# Mutating a nanobody against ZapA

The target is cell division protein ZapA from Selenomonadaceae.

Target sequence: MEKKKVVVEIFGEVYPLKSDEPADYVRQLAKLVDDNMRDVAKKTRSFSGTKIGVLAALQLADEYYKLKKDYDELLALLEEPKG

Starting nanobody, numbered sequentially along the chain: QLQLVESGGGLVQPGGSLRLSCAASGFTFGDYTMAWVRQPHGKGLEYIATISQGGYFKYYSDSVKGRFTISRDNAKNTLYLQMNSLKPEDTAMYYCARLELDGSDRTLYKGQGTQVTVSS

Predicted structure:
Amino acid sequence: MEKKKVVVEIFGEVYPLKSDEPADYVRQLAKLVDDNMRDVAKKTRSFSGTKIGVLAALQLADEYYKLKKDYDELLALLEEPKG
Amino acid sequence: QLQLVESGGGLVQPGGSLRLSCAASGFTFGDYTMAWVRQPHGKGLEYIATISQGGYFKYYSDSVKGRFTISRDNAKNTLYLQMNSLKPEDTAMYYCARLELDGSDRTLYKGQGTQVTVSS
Repeated sequence: MEKKKVVVEIFGEVYPLKSDEPADYVRQLAKLVDDNMRDVAKKTRSFSGTKIGVLAALQLADEYYKLKKDYDELLALLEEPKG
Repeated sequence: QLQLVESGGGLVQPGGSLRLSCAASGFTFGDYTMAWVRQPHGKGLEYIATISQGGYFKYYSDSVKGRFTISRDNAKNTLYLQMNSLKPEDTAMYYCARLELDGSDRTLYKGQGTQVTVSS
């Protein structure tokens, strides 16, 4: 699949993105980032868009690593005998 | 005290849909990874889906991927499972679960469950 232009809006800014993924997938990624940036903005006062973006990236990274750990532990618990 | 109360189960025909809810109380809901697990009659617990604290990341078992959607509303302390294209093999008691991963007490906290029966 060749790369195509998909235009998205994230935290009030418009981004023309090139991707070989379906347009709906790219829009889903944009919504995830936009939602996360808005969550960070609610928790911070007078931060620039750049600082909000960095904090949003950190929050997403933190959630990813914690979910992976929790998922791995859940699978282990479900396979272990319970005492 | 921790409480998880599942609801929304019932009898449904193959191909049908149900939406399960889980009301959480007694802890800071938004701080925890949540999951759905199910128990078919006479069998052990089976993993269905997990969702991260903020709801941004989700995993699904292969048996439900593409048919079920896990979600959460942290303002309402509620976890959801949208179940579409239901099959007879989805018949089970469904449990909302909180993962306890701190320290040496690795405990899966779950509620009383809600029965889902898929039959003609």

All structures and outcomes below are predictions from a structural model and have not been verified by experiment.

## S52V

With S52V in place, predicted binding is far weaker than for the starting nanobody, which remains the working design. Binder S52 hydrogen-bonds to target E63 and rests against both E63 and L67. The valine mutant has no reliable bound position, plausibly because a branched, nonpolar group replaces a small hydrogen-bond donor.

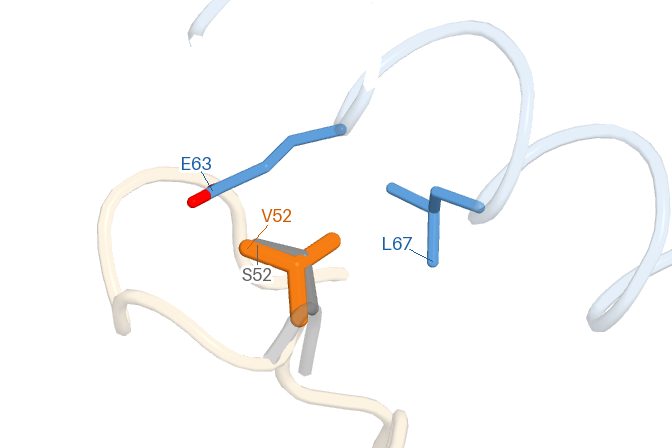
S52V beside target E63 and L67, with the old side chain in gray, the new one in orange and target residues in blue. Each close-up shows one of several predicted models, with close polar atoms joined by dashes; the description keeps to bonds found in a majority of the models.

## T33K

If T33K is made, the working design is expected to remain much the better binder. The threonine touches target D70 and hydrogen-bonds to it, whereas the lysine mutant cannot be placed with confidence. A positive charge might seem to suit an aspartate, but lysine may be too long for this space.

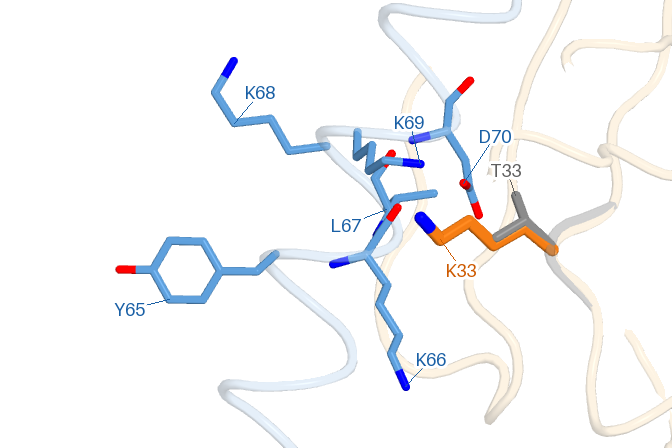
T33K laid onto the earlier design's pose, near target residues Y65 through D70.

## L99I

For L99I, the predicted verdict is neutral, and leucine stays. Either side chain lies against target D70 and L74, although binder L101 loses contact with target E73 in the mutant. The site appears to accept both hydrophobic shapes.

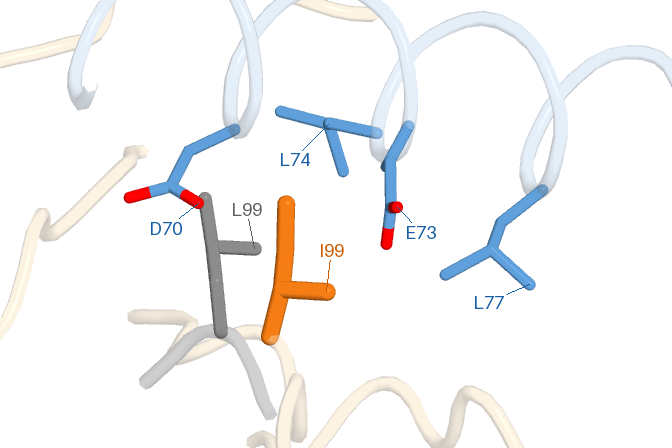
L99I with target D70, E73, L74 and L77.

## L108Q

When L108Q is introduced, modelled binding is greatly weakened, and the mutation is dropped. Binder L108 makes a hydrophobic contact with target L74. With glutamine, no convincing complex emerges, suggesting that a polar amide suits this nonpolar patch poorly.

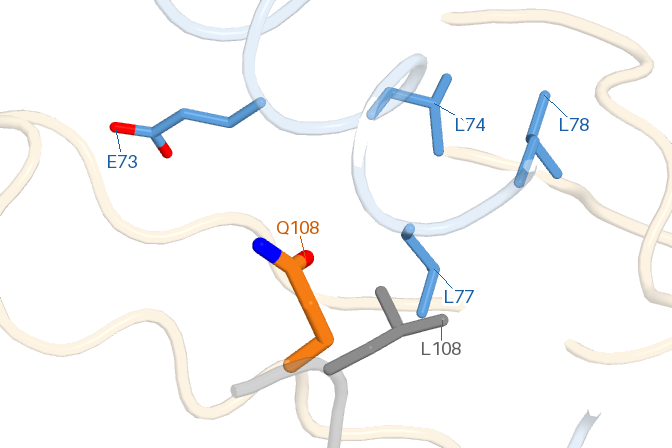
L108Q with target E73, L74, L77 and L78.

## G54T

With G54T in place, computed binding is about the same as for the working design, which keeps its glycine. Threonine preserves the backbone hydrogen bond to target E63 and adds side-chain bonding and packing there. Binder Q53 also gains a backbone bond to that glutamate, while binder Y56 stops packing against it. Extra hydrogen bonds need not bring a net benefit, perhaps because they replace bonds to water.

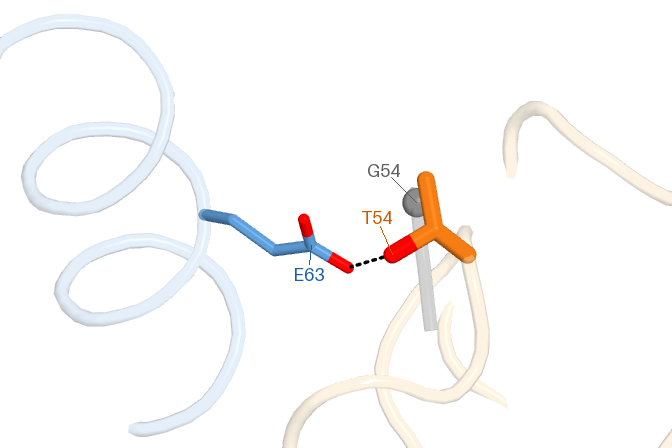
G54T beside target E63.

## S52Y

If S52Y goes ahead, the working design is predicted to be the better binder by far, so serine stays. No dependable binding arrangement replaces the serine's contacts with target E63 and L67. Tyrosine also has a hydroxyl, but carries it on a ring that is probably too large for the site.

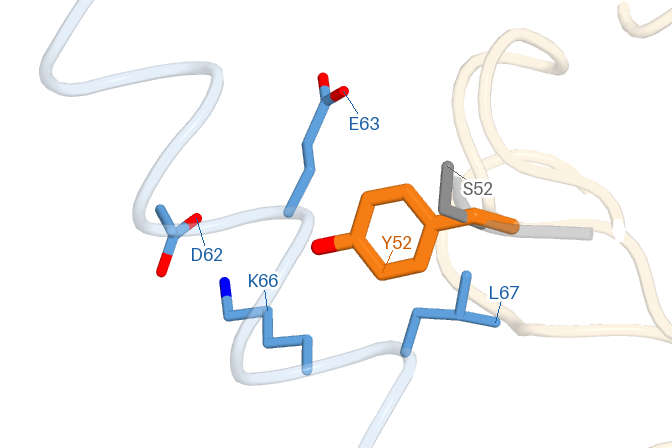
S52Y with target D62, E63, K66 and L67.

## T33Q

The computed verdict on T33Q is a loss, and it is not kept. Glutamine could in principle replace the threonine's hydrogen bond to target D70, yet the mutant's placement is uncertain. As with lysine, length may be the difficulty, though the penalty is smaller here.

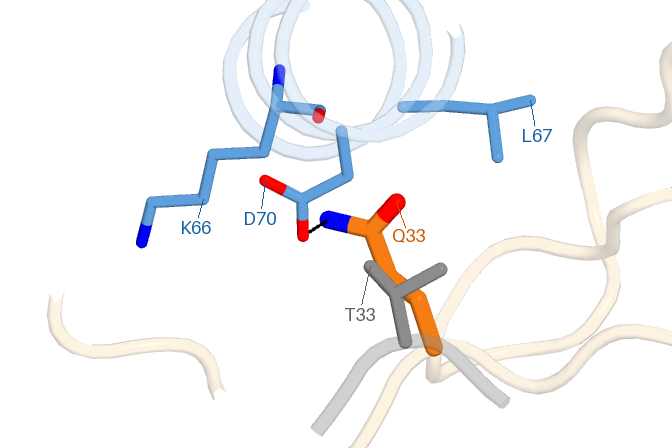
T33Q with target K66, L67 and D70.

## E100P

When E100P is introduced, predicted binding improves, and this mutant becomes the working design. The glutamate has no consistent target contact, whereas proline sits against target D70. Binder L101 trades contact with target D70 for target L77, and binder R106 loses its salt bridge to target E73. Proline may help by stiffening the loop or by removing a negative charge near acidic target residues.

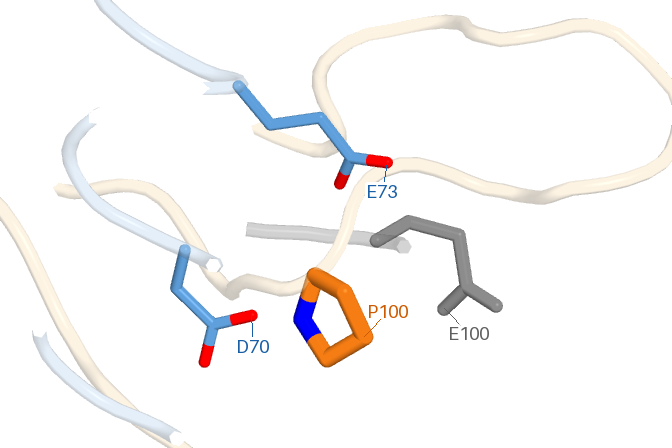
E100P with target D70 and E73.

## T33Y

With T33Y in place, binding is expected to be far weaker than for the working design, so threonine stays. Its hydrogen bond and packing at target D70 give way to a complex that cannot be modelled reliably. Together with lysine and glutamine, tyrosine points to limited room at this position.

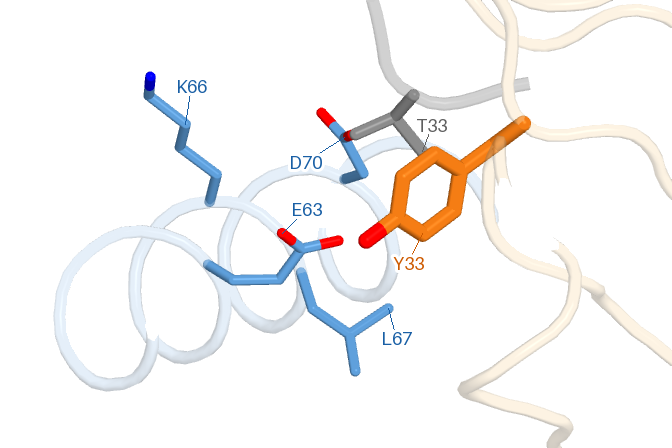
T33Y with target E63, K66, L67 and D70.

## D102S

If D102S is made, the mutant is predicted to match the working design, and it is not adopted. Neither aspartate nor serine holds a lasting contact with the target. Removing a negative charge from this loop is apparently not enough in itself.

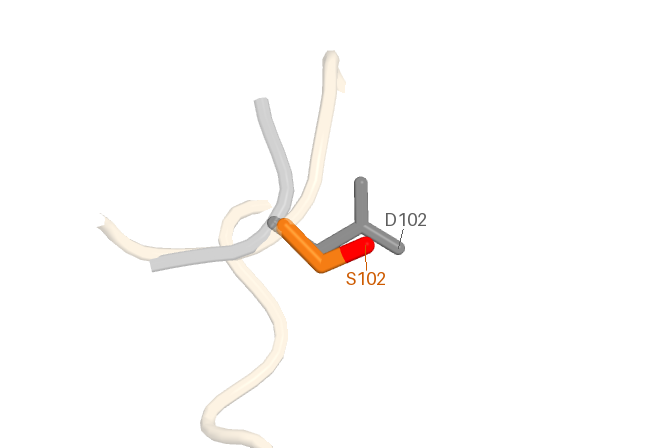
D102S, with no target residue close enough to be drawn.

## T50V

The modelled verdict on T50V is neutral, leaving the working design as it is. Threonine only grazes target L67, Y71 and L74, while valine settles against L67. Binder V37, P100 and D102 gain contacts with target L78, L77 and K69, respectively. However, binder P100 leaves target D70, and binder L101 leaves target E73 and L77, so the gains and losses may cancel.

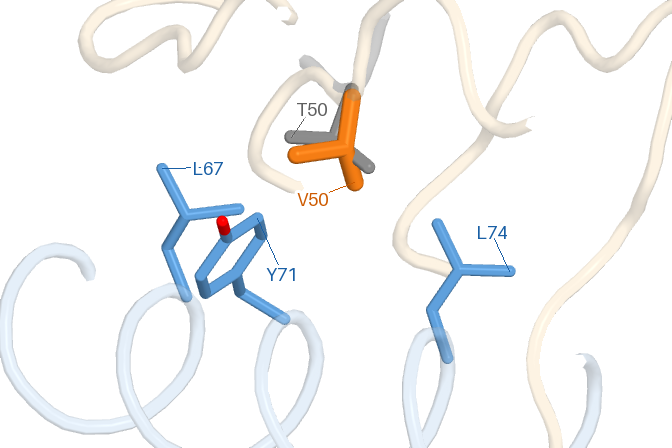
T50V with target L67, Y71 and L74.

## T33D

When T33D is introduced, computed binding improves, and the working design becomes E100P/T33D. Aspartate gives up the hydrogen bond to target D70 but still touches it, and now meets target L67 as well. The backbones of binder G55 and Y56 gain hydrogen bonds to target E63.

The new carboxylate lies close to that of target D70, which would normally be unfavorable, so the local contacts do not fully explain the result. A short side chain and the added backbone bonds may outweigh the repulsion.

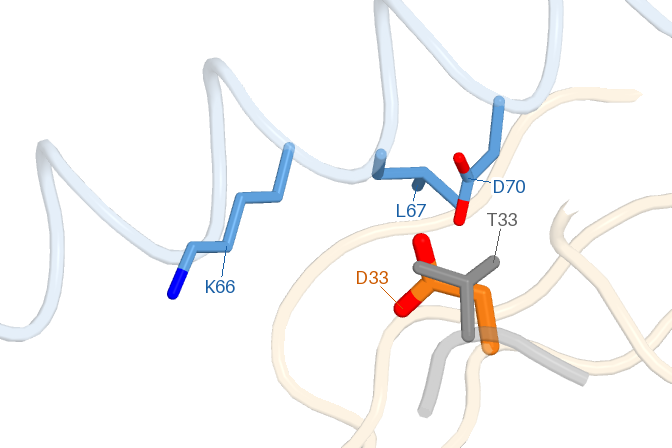
T33D with target K66, L67 and D70.

## S52V in the E100P/T33D background

With S52V in place, predicted binding is again far weaker than for the working design, and the mutation is discarded. The serine still bonds to target E63 and touches target L67, and valine again leaves the complex ill defined. The changes elsewhere do not appear to relax this requirement.

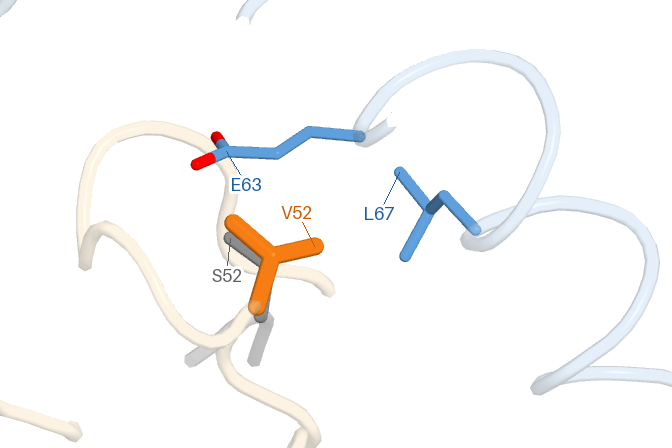
S52V with target E63 and L67.

## L101Y

If L101Y goes ahead, the mutant is expected to bind about as well as the working design, which retains leucine. Both residues lie against target E73 and L77, and in the mutant binder L108 also reaches target L77. There seems to be room for a ring here, but little to gain from it.

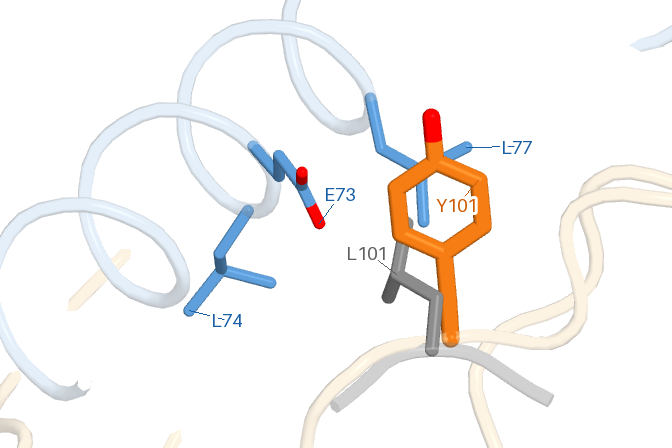
L101Y with target E73, L74 and L77.

## S52R

For S52R, the predicted verdict is a large loss, so serine remains. Arginine could in principle turn the hydrogen bond with target E63 into a salt bridge, but the model finds no trustworthy fit. As with valine and tyrosine, the likely problem is excess bulk where a small hydroxyl fits.

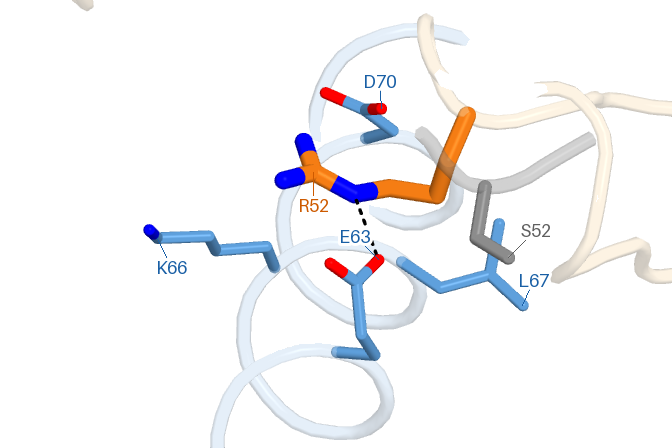
S52R with target E63, K66, L67 and D70.

## Y56N

When Y56N is introduced, modelled binding improves, and the mutation joins the working design. Tyrosine lies across target L32, D35, N36, L60 and E63, with a backbone hydrogen bond to E63. Asparagine keeps that bond and the packing against L32, L60 and E63, loses the D35 contact, and adds hydrogen bonds to target N36 and E63. Its compact amide probably complements these polar groups better than the ring does.

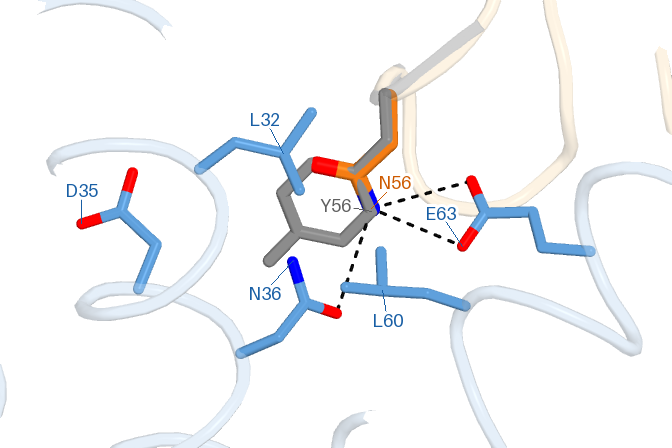
Y56N with target L32, D35, N36, L60 and E63.

## T33D/Y56N/E100P

The best design overall is T33D/Y56N/E100P. It is predicted to bind far better than the starting nanobody, although confidence in its modelled interface is only moderate.

Final sequence: QLQLVESGGGLVQPGGSLRLSCAASGFTFGDYDMAWVRQPHGKGLEYIATISQGGNFKYYSDSVKGRFTISRDNAKNTLYLQMNSLKPEDTAMYYCARLPLDGSDRTLYKGQGTQVTVSS

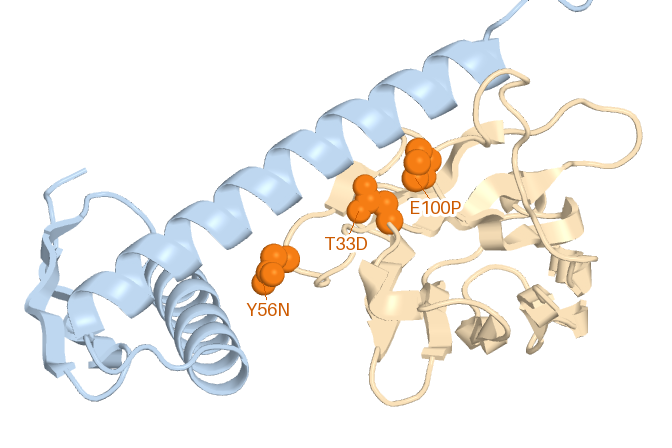
The whole final complex, with the target in pale blue, the binder in pale orange and the T33D/Y56N/E100P side chains as orange spheres.

## What this target wants from a binder

On this largely helical site, the predictions favor compact hydrogen-bonding residues around target E63. Binder S52 and N56 engage it through their side chains, and G54, G55 and N56 through the backbone, while N56 also bonds to target N36. Nearby, binder position 33 favors a short side chain, with aspartate ahead of threonine despite the charge of target D70. Proline is preferred to glutamate at binder position 100.

Much of the remaining interface is hydrophobic. Binder L99 and L108 meet target L74, and binder L101 meets target E73 and L77; isoleucine at 99 and tyrosine at 101 are tolerated without benefit. Binder L45, Y47, F57 and Y59 cover a strip that includes target L60, Y64, L67, Y71, L74, L75 and L78, and binder R106 forms a salt bridge with target E80, though no mutant tests these binder positions.

The predictions argue against replacing binder S52 with anything bulkier, putting long or aromatic side chains at position 33, or exchanging L108 for a polar residue such as glutamine. At positions 33 and 52, they favor a compact fit over a long, positive side chain, even beside an acidic target residue.